Side-chain changes in a minibinder against a Reichenbachiella protein-tyrosine-phosphatase

The starting design is a 73-residue minibinder, two helices joined by a loop, modelled against a protein-tyrosine-phosphatase from Reichenbachiella.

Target sequence: MFDWLKPKTNFLEVDLHSHLIPNIDDGVKSWKESLEIIHQLSLMGYKKLITTPHIIQNYYPNKPSDIREKVTELNARVLEEGIPLVVEAGAEYFIDEHFANQVETEEELLTFGDGHILVETPFMNKPLFLEDIIFKLQSRGLKPILAHPERYTYLHDNLELLHSLSTLGLFMQVNISSLTGYYSKEAKKFAKRLIETGNVHFLASDIHNHKHLAEVQKAIKSQLFQKCRQLNLHNSSLY

Starting design: SLRRLIKLIYQKNLKSRLLGFRLHGDLGDAADDDGLSHEEAAAINARLQREIDALAVRVAAARARVEEELRRQ

Predicted structure:
């Protein structure tokens, strides 16, 4: 298969992981940058984005109400630019003490779609109470999604843990740019394993800036991304 | 106490996550405001991992003691 013989197109209409609210985390720095990226995503065939700023207590202590307000403003700007795309508010929660307490005390958590919540862990070590936190989220009727597990080195040598998390019903979101090895060879290798074992429920961009957009546009043309058309991805369930 | 040990682990997990932005090829251009070289950040993260592992052992032991006390009731 050669990309130059046929147009390679994005087959995803919903992106569930991005950092497109300006100056709220390590993502975009201006409304102009955000709208430029969103315009390109629209041209790639995306019809809906869920933007998911970091929530990390003591570093990015964003609140759901502030995120919703900013997304309301973003949608107004998207409409003003004539871009045929809608944005939904979400968050990328780091599993820290504050998050664990919010789960335990049933405080408000910013969800998207039908009760989905995007969570991340340290890259080099499993959080102590990961399974317990996932179970408690599910007991609240929520649907946790583990962000970019292919990037977590503690999973690379622990397929037993991967199996355990899958058995709990944890959804897995792989970054599109992992499919070309943008982050590392190890992340690409593990992304292939997740695909082969049926452990990929979502593909998402995780775009923070124009550099990430360019890498996603490149990765969409890759053979591995195009093979993902055969997967039963859940992206469309978020529409 | 068990609660204090758990809090220490969460604090170290946060530090490890922040170092991870620069150590794993995430947004490296924006991550350099703390004055650390890549090698210094890697060394700090390796020490954090060892400290977290040691704390995890202590948490497991503390939980076992609590469970034993509850069985005696």
């Amino acid at each position: 298969m050669f990309d130059w013989l046929k147009p390679k197109t994005n087959f995803l209409e919903v992106d569930l992981h991005s950092h497109l609210i300006p100056n709220i985390d390590d993502g975009v720095k201006s409304w102009k940058e955000s709208l430029e990226i969103i315009h390109q995503l629209s041209l790639m065939g995306y019809k809906k984005l869920i933007t998911t700023p970091h929530i990390i207590q003591n570093y990015y202590p964003n609140k759901p109400s502030d995120i919703r307000e900013k997304v309301t403003e973003l949608n107004a700007r998207v409409l003003e630019e004539g871009i045929p795309l809608v944005v939904e508010a979400g968050a990328e929660y780091f599993i820290d003490e504050h998050f664990a307490n919010q789960v335990e005390t049933e405080e408000e958590l910013l969800t998207f779609g039908d009760g989905h919540i995007l969570v991340e862990t340290p890259f080099m070590n499993k959080p102590l109470f990961l399974e317990d936190i996932i179970f408690k989220l599910q007991s609240r009727g929520l649907k946790p999604i583990l962000a970019h597990p292919e990037r977590y080195t503690y999973l690379h040598d622990n397929l037993e843990l991967l199996h355990s998390l899958s058995t709990l019903g944890l959804f897995m979101q792989v970054n599109i740019s992992s499919l070309t090895g943008y982050y590392s060879k190890e992340a690409k290798k593990f992304a292939k394993r997740l695909i082969e074992t049926g452990n990929v429920h979502f593909l998402a961009s995780d775009i923070h800036n124009h550099k990430h957009l360019a890498e996603v546009q490149k990765a969409i043309k890759s053979q591995l991304f195009q093979k993902c058309r055969q997967l039963n991805l859940h992206n469309s369930s978020l529409y | 106490s068990l609660r204090r040990l758990i809090k220490l682990i969460y604090q170290k997990n946060l530090k490890s996550r922040l170092l991870g932005f620069r150590l794993h090829g995430d947004l490296g251009d924006a991550a350099d405001d703390d004055g650390l070289s890549h090698e210094e950040a890697a060394a700090i993260n390796a020490r954090l991992q060892r400290e977290i592992d040691a704390l995890a052992v202590r948490v497991a032991a503390a939980r076992a003691r609590v469970e034993e006390e509850l069985r005696r009731q």

Every structure and binding effect described here is computed rather than measured.

Helix 1 supplies most of the interface. Its Ile6, Ile9, Leu14 and Leu18 rest on the target's Phe129, Leu128, Phe94 and Tyr59, respectively, while Lys7 and Arg17 form salt bridges with target Glu97 and Glu120. In the connecting loop, binder Asp26 pairs with target Arg151, and helix 2 leans on target Met124 and Asn125. Mutations always refer to the binder. Each variant is built on and compared with the working design, meaning the best so far.

1. Ile6Val and Lys7Asn, both in helix 1, together have a negative predicted effect. In the starting design, Ile6 lies against target Phe129 and Lys7 pairs with target Glu97. Valine has less reach and asparagine has no charge, so either contact could suffer, but the variant cannot be placed reliably enough to tell. The starting design stays.

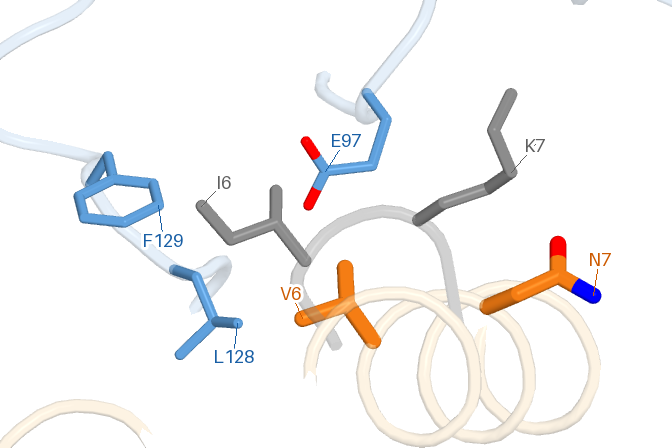
Ile6Val and Lys7Asn, with old side chains in gray, new ones in orange, and target Glu97, Leu128 and Phe129 in blue. Here and below, any dashes link polar atoms that lie close in one sampled model; the text counts only contacts that most of the models share.

2. For Leu27Gly, in the loop, the predicted effect is positive. Leucine sat against target Asp26, whereas glycine only grazes that residue and target His208, Asn209 and His212. These polar neighbours may be poor company for a greasy side chain, or the loop may benefit from added flexibility. Gly27 enters the working design.

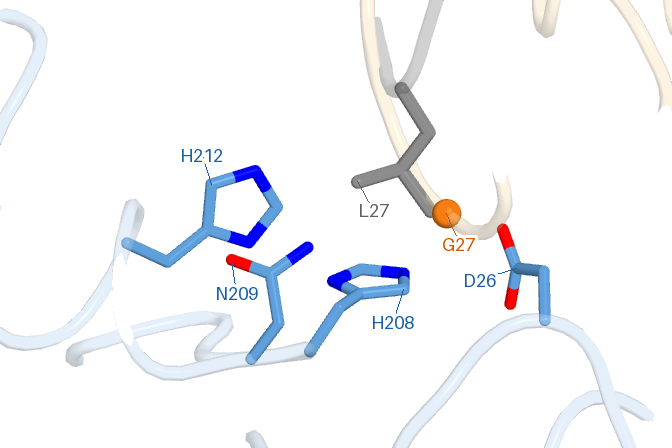
Leu27Gly beside target Asp26, His208, Asn209 and His212.

3. Ile9Thr with Leu14Phe has a strongly negative predicted effect, and neither is kept. The original helix 1 residues cover target Leu128 and Phe94, respectively. Threonine brings a hydroxyl to a nonpolar contact, and phenylalanine may be too bulky for its site. With no trustworthy model of this complex, both explanations remain conjecture.

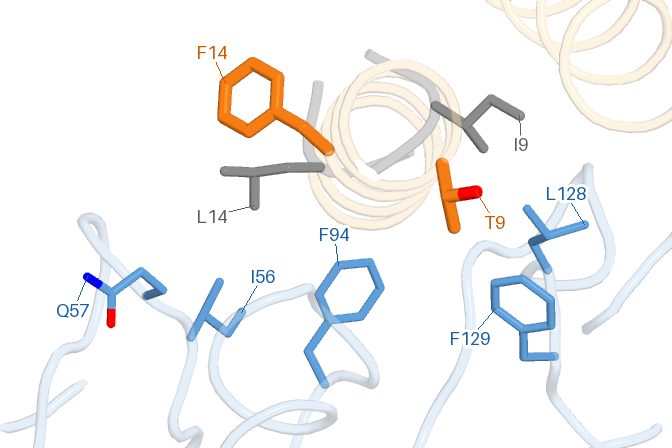
Ile9Thr and Leu14Phe, laid onto the earlier design's pose, near target Ile56, Phe94, Leu128 and Phe129.

4. Combining Asn13Gly and Gly27Asn gives a strongly negative predicted effect. Asn13 had rested on target Pro122; glycine removes that side chain and tends to destabilize helices. Asparagine at position 27 could also restrict the loop. The variant has no dependable placement on the target, so the cause is unresolved, and both mutations are dropped.

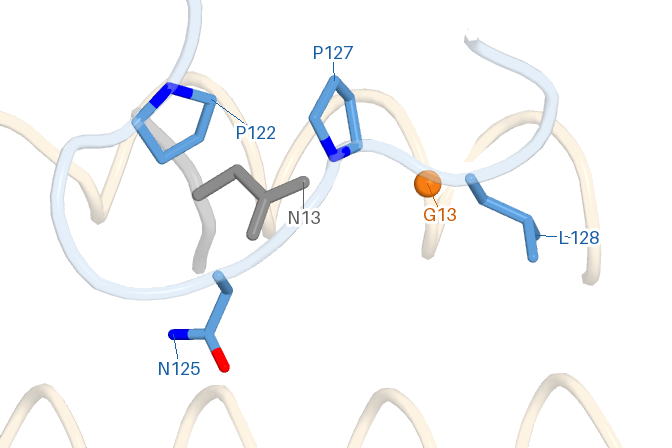
Asn13Gly, superimposed on the earlier design's pose, with target Pro122, Asn125, Pro127 and Leu128.

5. His24Phe, near the end of helix 1, is predicted to be about neutral. Histidine touches target Phe123 in the working design. Phenylalanine keeps that contact, reaches target Met124 and adds a backbone hydrogen bond to target Arg151. The extra contacts bring no evident advantage, so His24 stays.

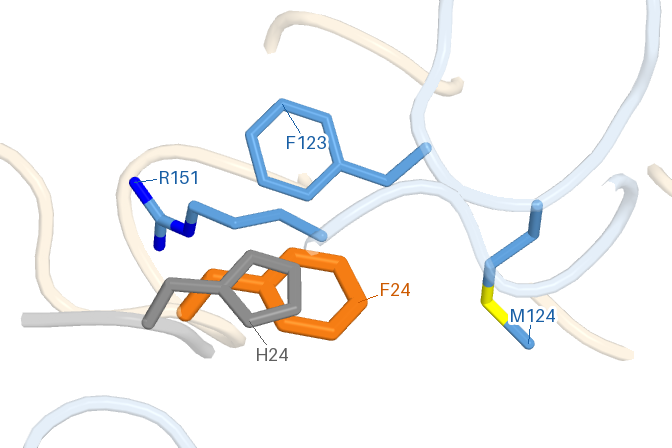
His24Phe next to target Phe123, Met124 and Arg151.

6. Tyr10Trp and Phe21Lys, both in helix 1, have a strongly positive predicted effect. Tryptophan keeps tyrosine's contacts with target Asp96 and Glu97 and extends its larger ring to Ile95 and Leu128. Phe21 had lain among target Asp26, His54, Ile56, Tyr59 and Tyr60; lysine instead forms a salt bridge with that aspartate and rests on target Phe123. Binder Arg17 also gains a hydrogen bond to target His54, while binder His24 leaves Phe123. Broader packing and better charge pairing could both contribute, and the two mutations are carried forward.

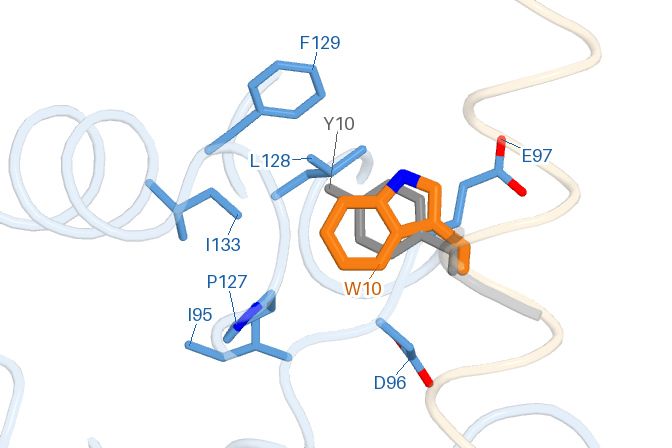
Tyr10Trp among target Ile95, Asp96, Glu97, Leu128 and their neighbours.

7. With Lys21Met and Arg63Gly, the predicted effect is negative. Methionine touches target His54 and Tyr60 but, being uncharged, cannot preserve the salt bridge to target Asp26. Binder Arg17 also loses its hydrogen bond to His54. Arg63 only brushed target Phe129, which makes the lost charge pair a tempting explanation, although glycine could also weaken helix 2. The working design is unchanged.

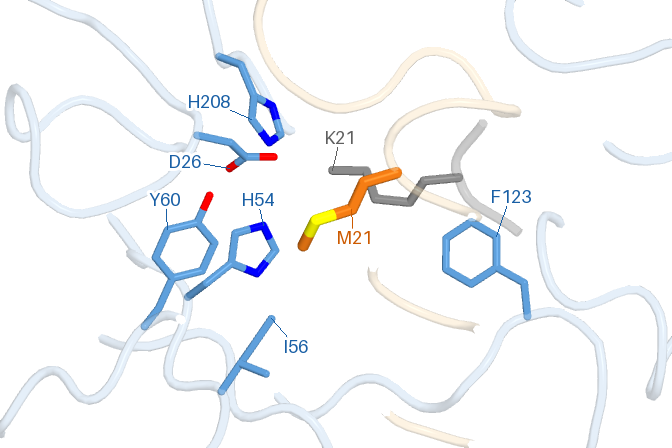
Lys21Met with target Asp26, His54, Tyr60 and Phe123.

8. The pair Ile9Val and Gly20Tyr has a positive predicted effect. Valine maintains isoleucine's contact with target Leu128. Further along helix 1, glycine scarcely reached target Phe123 and Met124, and tyrosine now lies against both. Covering this hydrophobic patch and replacing a helical glycine are plausible benefits, though the tyrosine is not tested alone. Both mutations join the working design, even though binder Asn13 and Ser16 lose hydrogen bonds to target Asn125.

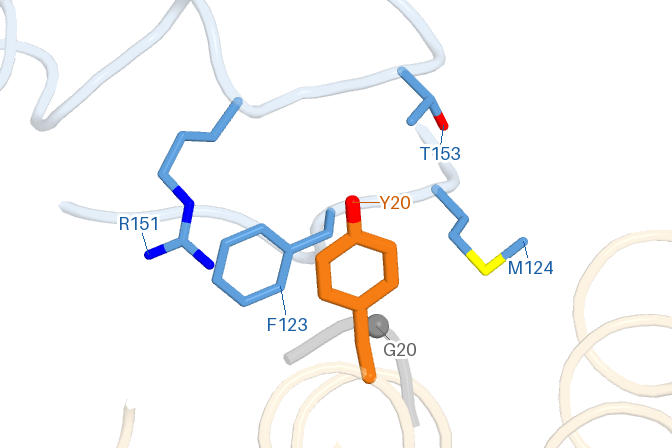
Gly20Tyr alongside target Phe123, Met124, Arg151 and Thr153.

9. Leu18Lys plus Asp53Leu comes out negative in the prediction. Lysine still lies on target Tyr59, as leucine did, but adds a charge to a largely nonpolar contact. On helix 2, Leu53 cannot make aspartate's hydrogen bond to target Asn125 and finds no lasting partner, and binder Gln49 loses its backbone hydrogen bond to the same residue. Either mutation could be responsible, and neither is retained.

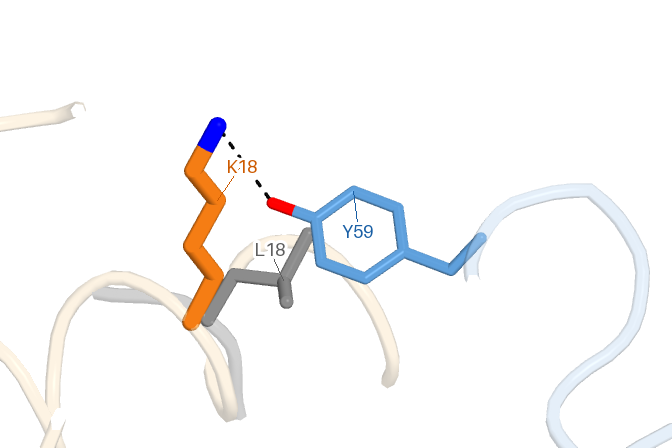
Leu18Lys beside target Tyr59.

10. The predicted effect of Lys7His with Leu18Ile is roughly neutral. Histidine replaces the salt bridge to target Glu97 with a hydrogen bond, and isoleucine takes over leucine's contact with target Tyr59. Each position keeps its partner, which may explain the tolerance. The working design retains Lys7 and Leu18.

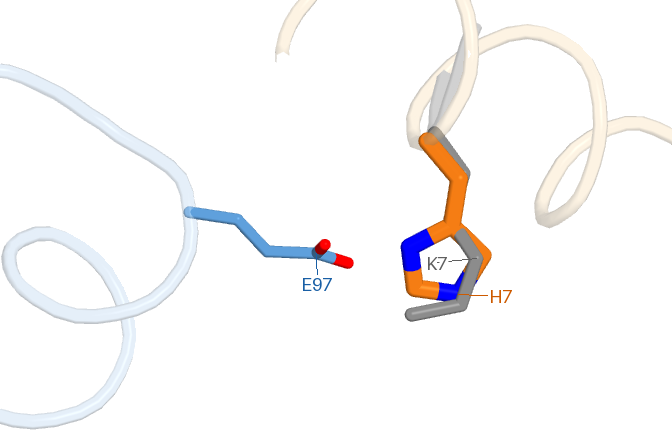
Lys7His next to target Glu97.

11. Trp10Asn, paired with Leu18Ile, has essentially no predicted effect. Tryptophan spans target Ile95 to Glu97 and Pro127 to Phe129. Asparagine touches only Asp96 and Glu97, but hydrogen-bonds to the Glu97 backbone, and Ile18 again meets target Tyr59. Elsewhere, binder Lys7 loses its salt bridge and Lys21 gains a hydrogen bond to target His54. New polar contacts may offset the lost packing, or the large ring may matter less than its footprint suggests. The variant is not adopted.

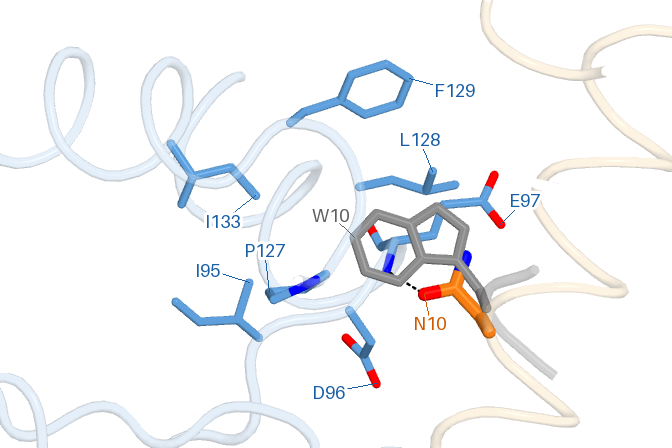
Trp10Asn amid target Ile95, Asp96, Glu97, Pro127, Leu128 and Phe129.

12. Ile6Tyr and Gly27His together are close to neutral in the prediction. Tyrosine covers target Leu128 and Phe129 as isoleucine does, and histidine, like glycine, makes only glancing contact with target Asp26. Position 27 apparently has room for a sizeable polar side chain, so the earlier gain from removing leucine may not have been about size alone. Ile6 and Gly27 remain.

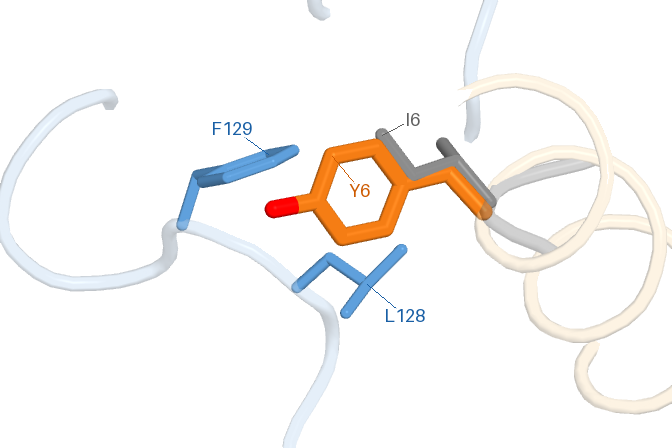
Ile6Tyr with target Leu128 and Phe129.

13. Ile6Val with Leu14Glu yields a negative predicted effect. Valine still reaches target Leu128 and Phe129. Leu14 sat against target Ile56 and Phe94; glutamate keeps those neighbours and hydrogen-bonds to target Asn58, but brings its negative charge close to target Asp96. Repulsion and the cost of partly burying a carboxylate are likely liabilities. Valine may share the blame, since it also appears in the first variant. Both mutations are discarded.

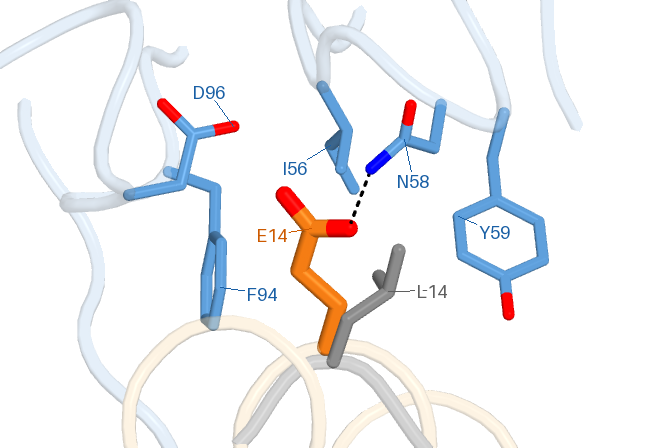
Leu14Glu among target Ile56, Asn58, Tyr59, Phe94 and Asp96.

14. For Gln49Thr, on helix 2, the predicted effect is about neutral. Both residues touch target Met124 and make a backbone hydrogen bond with target Asn125, so these contacts seem not to require glutamine's length. Gln49 stays in place.

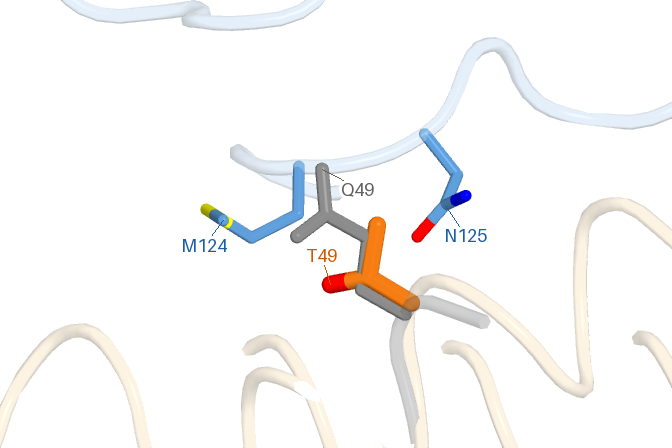
Gln49Thr near target Met124 and Asn125.

15. Arg17Lys and Leu18Tyr, neighbours in helix 1, have a negative predicted effect. Lysine preserves the salt bridge to target Glu120 and the packing against Phe94 and Phe123, but lacks arginine's hydrogen bond to target His54 and its contact with Ile56. Tyr18 keeps target Tyr59 and adds Ile56. Arginine's broad guanidinium group may serve several partners better than lysine's amine can, although the bulkier tyrosine could also be at fault. Neither is kept.

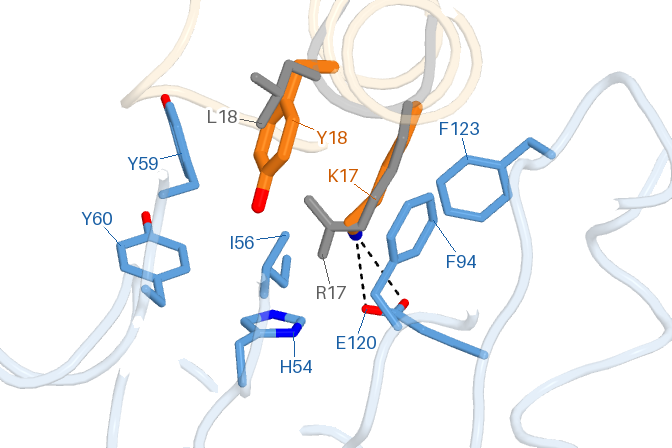
Arg17Lys and Leu18Tyr with target His54, Ile56, Tyr59, Phe94, Glu120 and Phe123.

The best design overall is variant 8, which carries Ile9Val, Tyr10Trp, Gly20Tyr, Phe21Lys and Leu27Gly. Their combined predicted effect relative to the start is strongly positive, and the interface is modelled with confidence.

Final design: SLRRLIKLVWQKNLKSRLLYKRLHGDGGDAADDDGLSHEEAAAINARLQREIDALAVRVAAARARVEEELRRQ

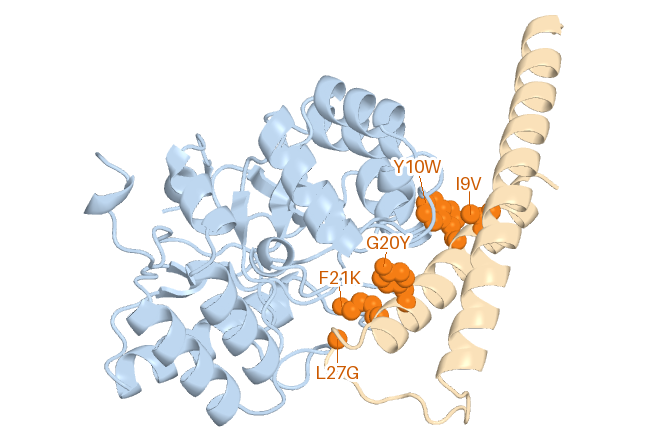
The whole final complex, with the target in pale blue, the binder in pale orange and side chains that differ from the start as orange spheres.

Against this target, the predictions favor a helix that combines hydrophobic packing with well-placed positive charges. On the binder, that means arginine at 17 to engage target Glu120 and His54, lysine at 21 to pair with target Asp26, and tyrosine at 20 over target Phe123 and Met124. Isoleucine or tyrosine at 6 and isoleucine or valine at 9 suit the target's Leu128 and Phe129 patch. Leucine at 14 fits target Ile56 and Phe94, and leucine or isoleucine at 18 suits target Tyr59. Tryptophan at 10 packs broadly but appears replaceable, as does the salt bridge from position 7. Glycine is favored over leucine at loop position 27, and helix 2 adds hydrogen bonds to target Asn125.

The predictions argue against an acidic or bulkier residue at 14, valine at 6, threonine at 9, glycine at 13, lysine or tyrosine at 18, and giving up the polar contacts of Arg17, Lys21 or Asp53. These cautions all come from paired mutations, as does the support for Tyr20 and Lys21, so each is an inference about the individual position.